The target is the nitrite reductase small subunit from Gammaproteobacteria.

Target sequence: MFSRSDLLENSGVCVLVEDVQVAVFYLPNETPEVYALGNHDPIGKANVLSRGIVGDINGELVVASPLYKQHFSLVTGRCLEEADVQVPVYQVRLEGETVVVSL

Starting antibody Fv, numbered sequentially along each chain: VH: EVQLVQSGAEVKKPGSSVKVSCKASGYTFTDFDMHWVRQAPGQGLEWIGEITPEDDKTNYNQKFKDRATLTVDKSTSTAYMELSSLRSEDTAVYYCAREGFDEDLNEIQVIWGQGTLVTVSS VL: DIQMTQSPSSVSASVGDRVTITCKASQGIYISVAWYQQKPGKSPKLLIYATSNLQSGVPSRFSDSGSGTDFTLTISSLQPEDFATYFCQQQSRTPRTFGGGTKVEIK

This is the structural model for those sequences.
Amino acid sequence: MFSRSDLLENSGVCVLVEDVQVAVFYLPNETPEVYALGNHDPIGKANVLSRGIVGDINGELVVASPLYKQHFSLVTGRCLEEADVQVPVYQVRLEGETVVVSL
Amino acid sequence: EVQLVQSGAEVKKPGSSVKVSCKASGYTFTDFDMHWVRQAPGQGLEWIGEITPEDDKTNYNQKFKDRATLTVDKSTSTAYMELSSLRSEDTAVYYCAREGFDEDLNEIQVIWGQGTLVTVSS
Amino acid sequence: DIQMTQSPSSVSASVGDRVTITCKASQGIYISVAWYQQKPGKSPKLLIYATSNLQSGVPSRFSDSGSGTDFTLTISSLQPEDFATYFCQQQSRTPRTFGGGTKVEIK
Repeated sequence: MFSRSDLLENSGVCVLVEDVQVAVFYLPNETPEVYALGNHDPIGKANVLSRGIVGDINGELVVASPLYKQHFSLVTGRCLEEADVQVPVYQVRLEGETVVVSL
Repeated sequence: EVQLVQSGAEVKKPGSSVKVSCKASGYTFTDFDMHWVRQAPGQGLEWIGEITPEDDKTNYNQKFKDRATLTVDKSTSTAYMELSSLRSEDTAVYYCAREGFDEDLNEIQVIWGQGTLVTVSS
Repeated sequence: DIQMTQSPSSVSASVGDRVTITCKASQGIYISVAWYQQKPGKSPKLLIYATSNLQSGVPSRFSDSGSGTDFTLTISSLQPEDFATYFCQQQSRTPRTFGGGTKVEIK
């Protein structure tokens, strides 16, 4: 758990949950408003996804990795460019001023 | 200093196999993927595949998947590319390349081996 | 597989000339393009990755642009050390694929 005030609008932040790096994205104009992926880019082989650019491709919410710019779905974790590539998706919700991440 | 040092040039007959080595130094070998690329004389570059040293996971260009084998020896920080059933069109310079994110420079870095000429002739 | 069609195959140019090299991808690849320089007998050298990310130590006369399928590398004022072969590479999908190369020669 961590504070809602640590979130950045339309951006990701990296948090450590039980030694797992989790990228949490805050999209205040979406439902739900928060999304959580593993922070590791399996194509670029670095822990960078929280630094990626959030966008929309054909109605699908995505993050573009800062390295090679592949897109990962914020909902499914699937890579749009490589069908067999996926990142973990974690449960996340807002409880008042608290962000709750479940591995 | 990060370095990739490859084995020496080889002359092979059609139908045989070749195994090229790539010795890594100056970094933690298991932290980065190793890629293999070849270049036929006067030609462009062709990606063969990649290997992840920590778990031996490979990803091959489909063109080579039945003939190429990528392996690593973590104890010697050495990557290997083996190509079987050699043909004359396999004559090329074979490169290893370490690609990865450098946290200190905050950028992708690619370090290439010096290349290994493999000549396939009757 | 994504084909990268690179043009021209060669350029004859003088020191100080502006040189433009193009690559066209057979499918949309967003901005996932790298550019390499290779001198005779040497390994390729990465100049730019993921469009507009100029490597440390690469002169600012090198720039690139593009999105989708059409990409360019520009050398704004050619220098003697720039005579080399240049390759684009798409980094969007495996297998990673390269353009056929452009040899830049001194006139």

All structures and binding effects here are computed, and none has been tested experimentally.

Round 1. H:N106, in CDR-H3, hydrogen-bonds to R51 (H: and L: mark the antibody's heavy and light chains; target residues have no prefix). Does binding drop with the substitution H:N106D?

Prediction: No, modeled binding climbs sharply. Aspartate forms a salt bridge with R51, probably helping by adding a complementary charge with little change in shape, although L:R93 loses a hydrogen bond to the E81 backbone. This variant becomes the parent sequence.

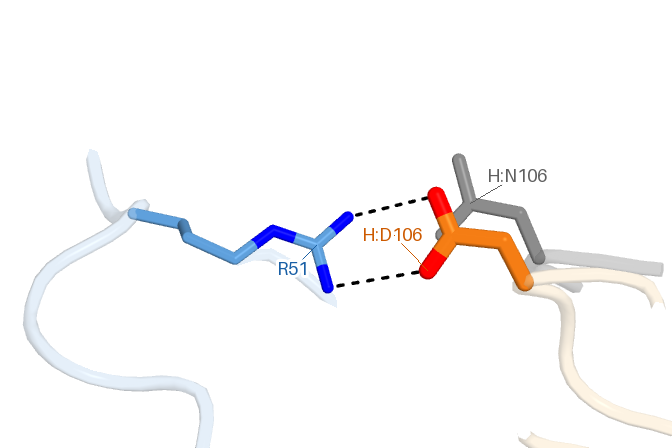
H:N106D beside R51, with the old side chain gray, the new one orange and the target blue. These views use one predicted model apiece and draw its polar contacts as dashes; a bond that most other predictions lack is treated as absent in the text.

Round 2. H:F101 rests against A46, V48 and L67, and L:R96 against Y68. What do H:F101R and L:R96I together do to binding?

Prediction: They are expected to impair it severely. No reliable binding pose emerges. Putting a charge against a nonpolar patch is plausibly costly, but the two effects cannot be separated.

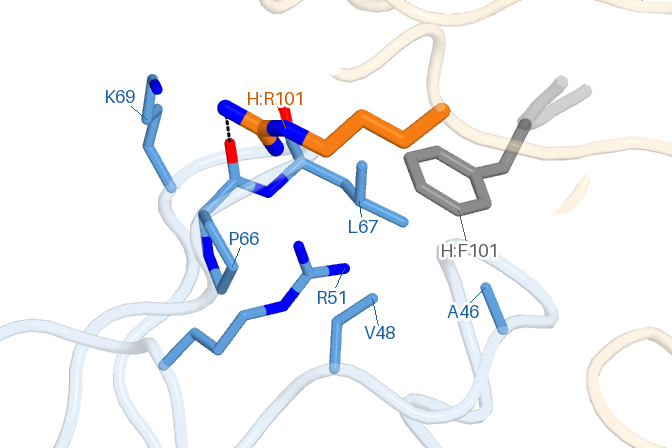
H:F101R with target residues including A46, V48 and L67.

Round 3. In CDR-H3, H:E99 touches and hydrogen-bonds to Y68, while H:I108 lies against L67 and Y68. Would a variant with H:E99Q and H:I108L outcompete the parent sequence?

Prediction: No, it would plausibly lose by a wide margin. The complex cannot be modeled with confidence. Both substitutions look conservative, yet the glutamate's charge, the isoleucine's branching or both may matter here.

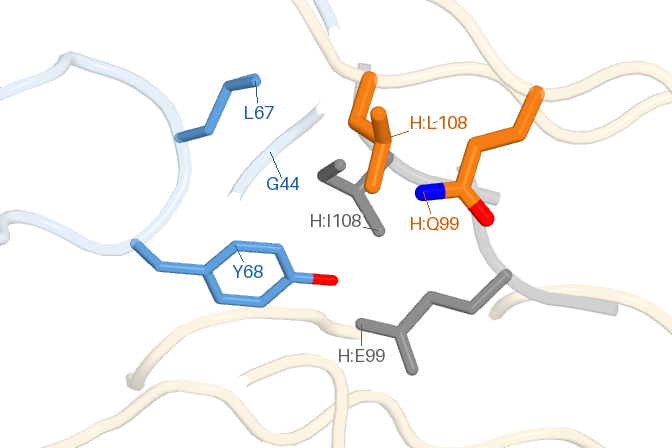
H:E99Q and H:I108L near G44, L67 and Y68.

Round 4. L:R93, in CDR-L3, leans on E81. Is L:R93N affinity-enhancing, affinity-reducing or neutral?

Prediction: Affinity-reducing, as modeled. Asparagine trades that packing for a hydrogen bond to the E81 backbone, an exchange that does not by itself explain the decline.

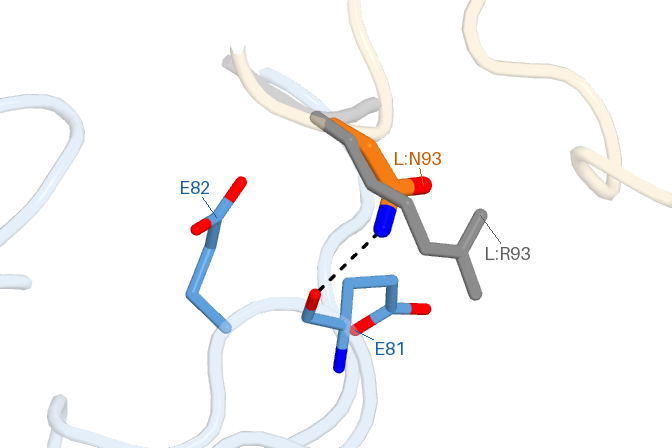
L:R93N beside E81 and E82.

Round 5. L:Y30, in CDR-L1, sits against K69 and H71. Does L:Y30D raise binding?

Prediction: It doesn't; it lowers predicted binding. Aspartate hydrogen-bonds to H71 but gives up the tyrosine's packing. A broad ring apparently serves better here than a small acid, even near a lysine.

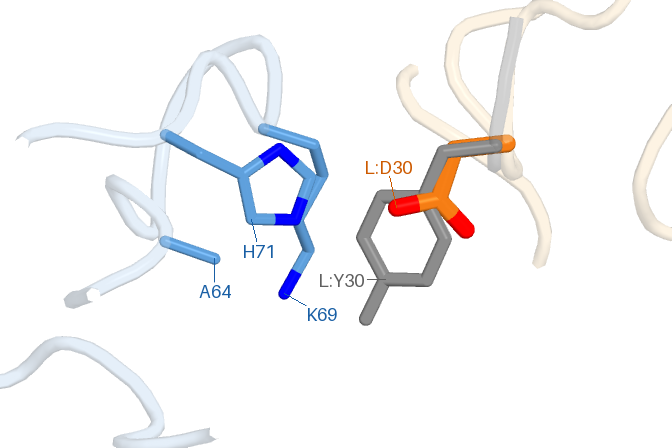
L:Y30D with A64, K69 and H71.

Round 6. H:I108 contacts L67 and Y68, and L:S32, in CDR-L1, hydrogen-bonds to the Y68 backbone. Does binding drop with H:I108Y plus L:S32A?

Prediction: Yes, computed binding drops steeply, and the antibody's placement becomes uncertain. Tyrosine may crowd the site, and alanine lacks serine's hydrogen-bonding hydroxyl; either could be responsible.

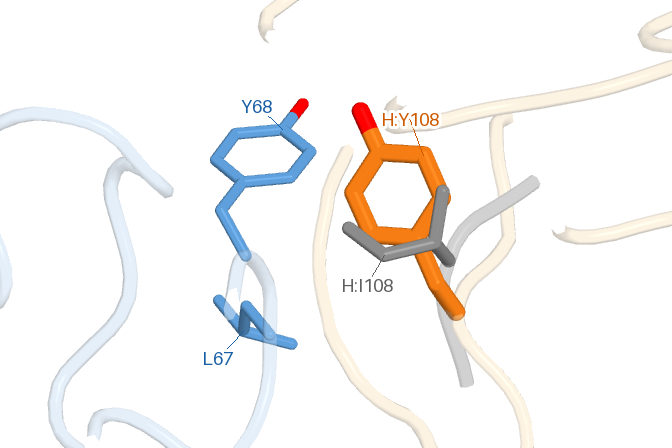
H:I108Y next to L67 and Y68.

Round 7. L:I31, in CDR-L1, touches K69. What does L:I31L do to binding?

Prediction: It enhances modeled binding. Leucine still touches K69, while L:A50 gains a backbone hydrogen bond to that lysine and L:Y30 exchanges its K69 contact for I57. The different branching may let neighboring residues settle more favorably. This variant becomes the parent sequence.

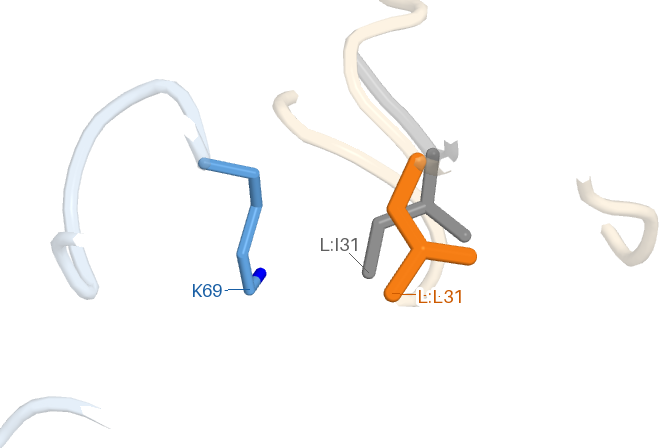
L:I31L beside K69.

Round 8. In this parent sequence, L:R93 lies against E81 and hydrogen-bonds to its backbone. Would the L:R93S variant win a competition for the target?

Prediction: Plausibly not; the two look evenly matched. Serine only grazes E81 and E82, and L:Y30 returns from I57 to K69. The arginine's contacts seem dispensable, so the earlier asparagine penalty probably has another cause.

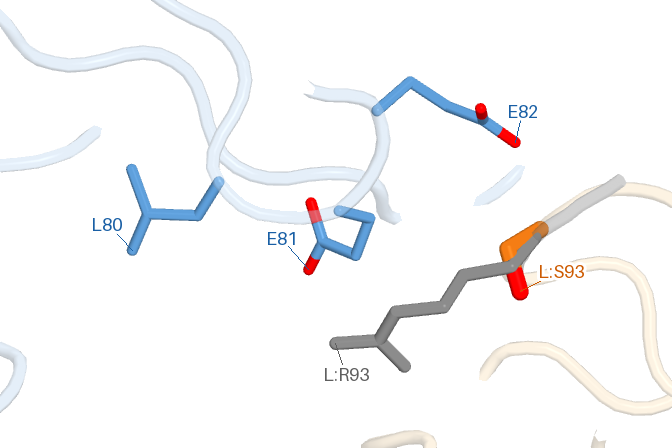
L:R93S with target residues L80, E81 and E82.

Round 9. In CDR-L3, the L:S92 backbone hydrogen-bonds to Q70, and L:T94 bonds to E82 through both backbone and side chain. How would you classify the effect of L:S92T plus L:T94R on affinity?

Prediction: The pair is expected to reduce affinity. Both backbone bonds survive and L:T92 adds contact with E81, but the side-chain bond to E82 disappears with no salt bridge replacing it. L:A50 also leaves Y68, and L:Y30 shifts from I57 to K69. The losses may outweigh the gains, though neither substitution is tested alone.

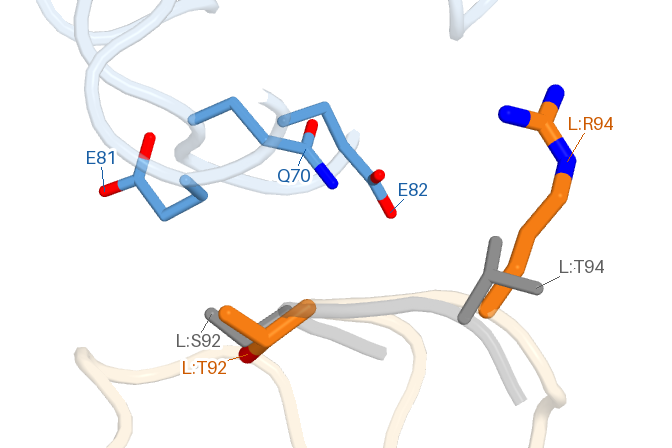
L:S92T and L:T94R near Q70, E81 and E82.

Round 10. L:R93 engages E81, while L:R96, also in CDR-L3, both touches and hydrogen-bonds to Y68. Do L:R93K and L:R96M raise binding?

Prediction: They don't; computed binding falls greatly. Lysine scarcely reaches E81 or E82, and methionine makes no lasting target contact. Elsewhere, H:D33 loses its packing against K45, and the hydrogen bonds from H:T52 to K45 and L:A50 to K69 vanish, suggesting that the pair unsettles the wider interface.

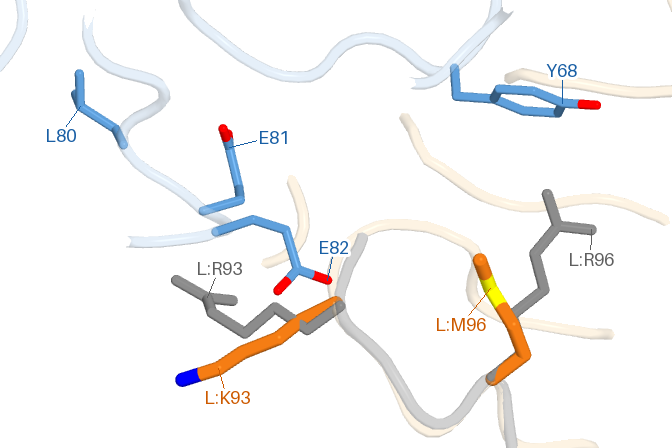
L:R93K and L:R96M with Y68, L80, E81 and E82.

Round 11. L:R96 holds Y68 through packing and a hydrogen bond. Does binding drop with L:R96V alone?

Prediction: Yes, it is predicted to drop. Valine has no stable contact with the target, and L:Y30 moves from I57 to K69. Valine is probably too short to reach Y68, and its side chain cannot hydrogen-bond.

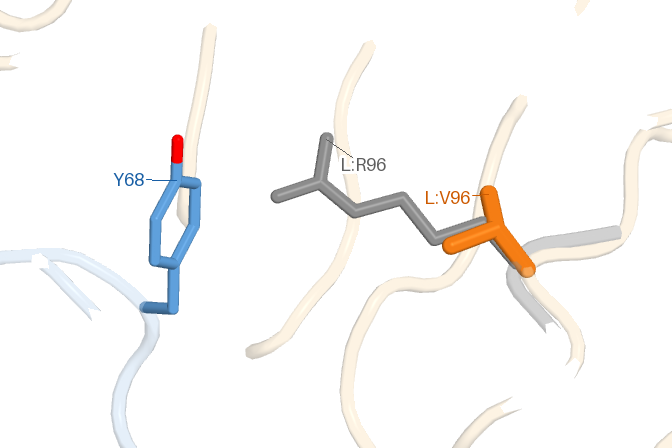
L:R96V near Y68.

Round 12. L:R96L replaces the same Y68-contacting arginine with leucine. What does this do to binding?

Prediction: It impairs modeled binding. Leucine also fails to engage the target, L:A50 loses its bond to K69, and L:Y30 again moves to K69. A larger hydrophobic group apparently cannot replace arginine's reach and polar tip.

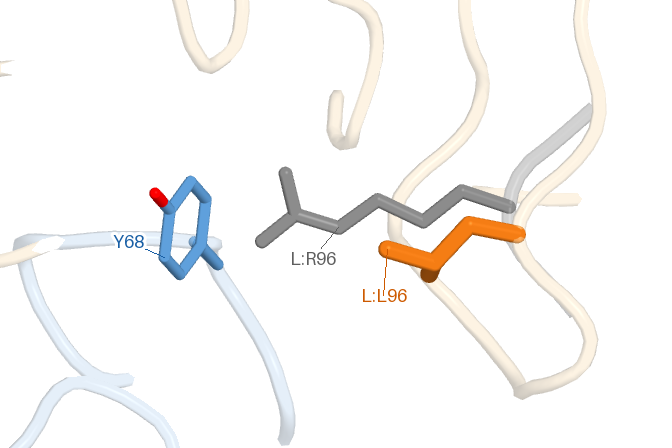
L:R96L near Y68.

Round 13. L:S52, in CDR-L2, has no consistent target contact, while L:R93 touches E81 and bonds to its backbone. Would a variant with L:S52D and L:R93K outcompete the parent sequence?

Prediction: Yes, plausibly it would. L:D52 forms a salt bridge with K69, L:K93 keeps the E81 packing without the hydrogen bond, and L:Y30 swaps I57 for K69. The added charge pair is a reasonable explanation, but neither substitution is isolated. Both enter the parent sequence.

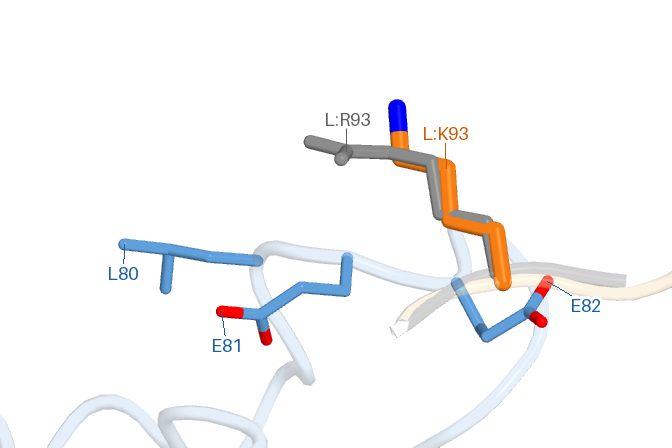
L:R93K beside target residues L80, E81 and E82.

Round 14. L:L31 rests on K69, and the L:S92 backbone bonds to Q70. Is L:L31Y plus L:S92A affinity-enhancing, affinity-reducing or neutral?

Prediction: Strongly affinity-reducing, as computed. Both contacts persist, and L:A92 also touches E81. L:A50 gains packing against K69, while L:Y30 leaves K69 for I57 and E81. However, L:D52 loses its salt bridge and L:K93 its E81 contact. The bulkier tyrosine may disturb the arrangement around K69, though the alanine could contribute.

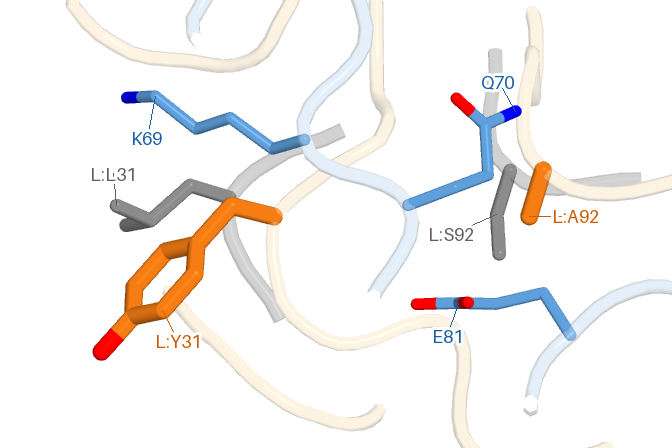
L:L31Y and L:S92A with K69, Q70 and E81.

Round 15. Framework residue L:Y49 only brushes L67, and L:R96 lies against Y68. Do L:Y49I and L:R96L raise binding?

Prediction: They don't; expected binding is far lower, with no dependable pose. L:R96L alone costs less in an earlier parent sequence, so the framework change may add harm, but the differing backgrounds leave this uncertain.

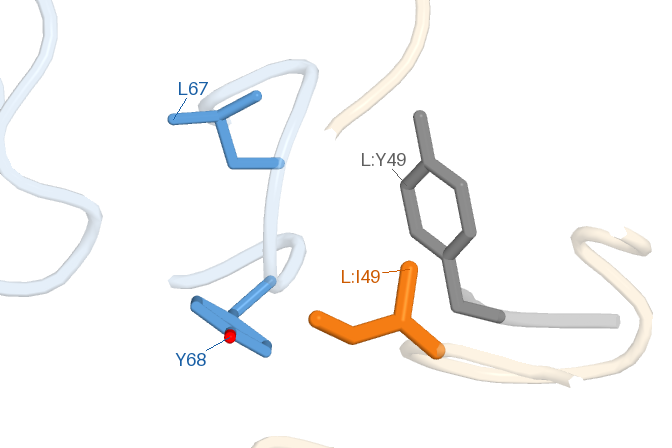
L:Y49I near L67 and Y68.

The best design comes from round 13 and carries H:N106D, L:I31L, L:S52D and L:R93K. Its interface is confidently modeled, and it is predicted to bind far better than the starting antibody.

Final sequence: VH: EVQLVQSGAEVKKPGSSVKVSCKASGYTFTDFDMHWVRQAPGQGLEWIGEITPEDDKTNYNQKFKDRATLTVDKSTSTAYMELSSLRSEDTAVYYCAREGFDEDLDEIQVIWGQGTLVTVSS VL: DIQMTQSPSSVSASVGDRVTITCKASQGIYLSVAWYQQKPGKSPKLLIYATDNLQSGVPSRFSDSGSGTDFTLTISSLQPEDFATYFCQQQSKTPRTFGGGTKVEIK

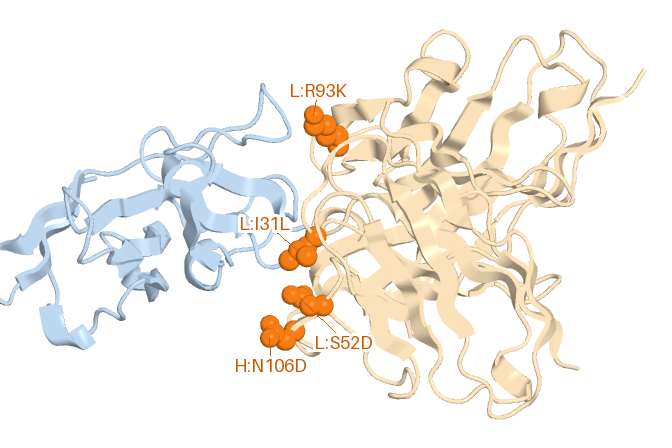
The final complex, with the target pale blue, the antibody pale orange and side chains that differ from the start as orange spheres.

The predictions favor a binder that meets the target's positive charges with acids: H:D106 at R51, H:D33 at K45 and L:D52 at K69. They also favor nonpolar packing around A46, L67 and Y68 from H:F101 and H:I108, with H:E99 and L:S32 hydrogen-bonding to Y68 and the long L:R96 reaching it. Several of these preferences rest only on paired substitutions or modeled contacts.

Near K69, the preferred side chains are an aromatic L:Y30 and a leucine at L:31. The backbones of L:Q91 and L:S92 hold Q70, while the hydroxyls of L:T94 and H:T52 suit E82 and K45. Position L:93 accommodates arginine, serine or, alongside L:D52, lysine.

The predictions argue against asparagine at L:93, aspartate at L:30 and aliphatic residues at L:96. They also suggest caution with charge at H:101, extra bulk at H:108 or L:31, and even conservative substitutions around Y68.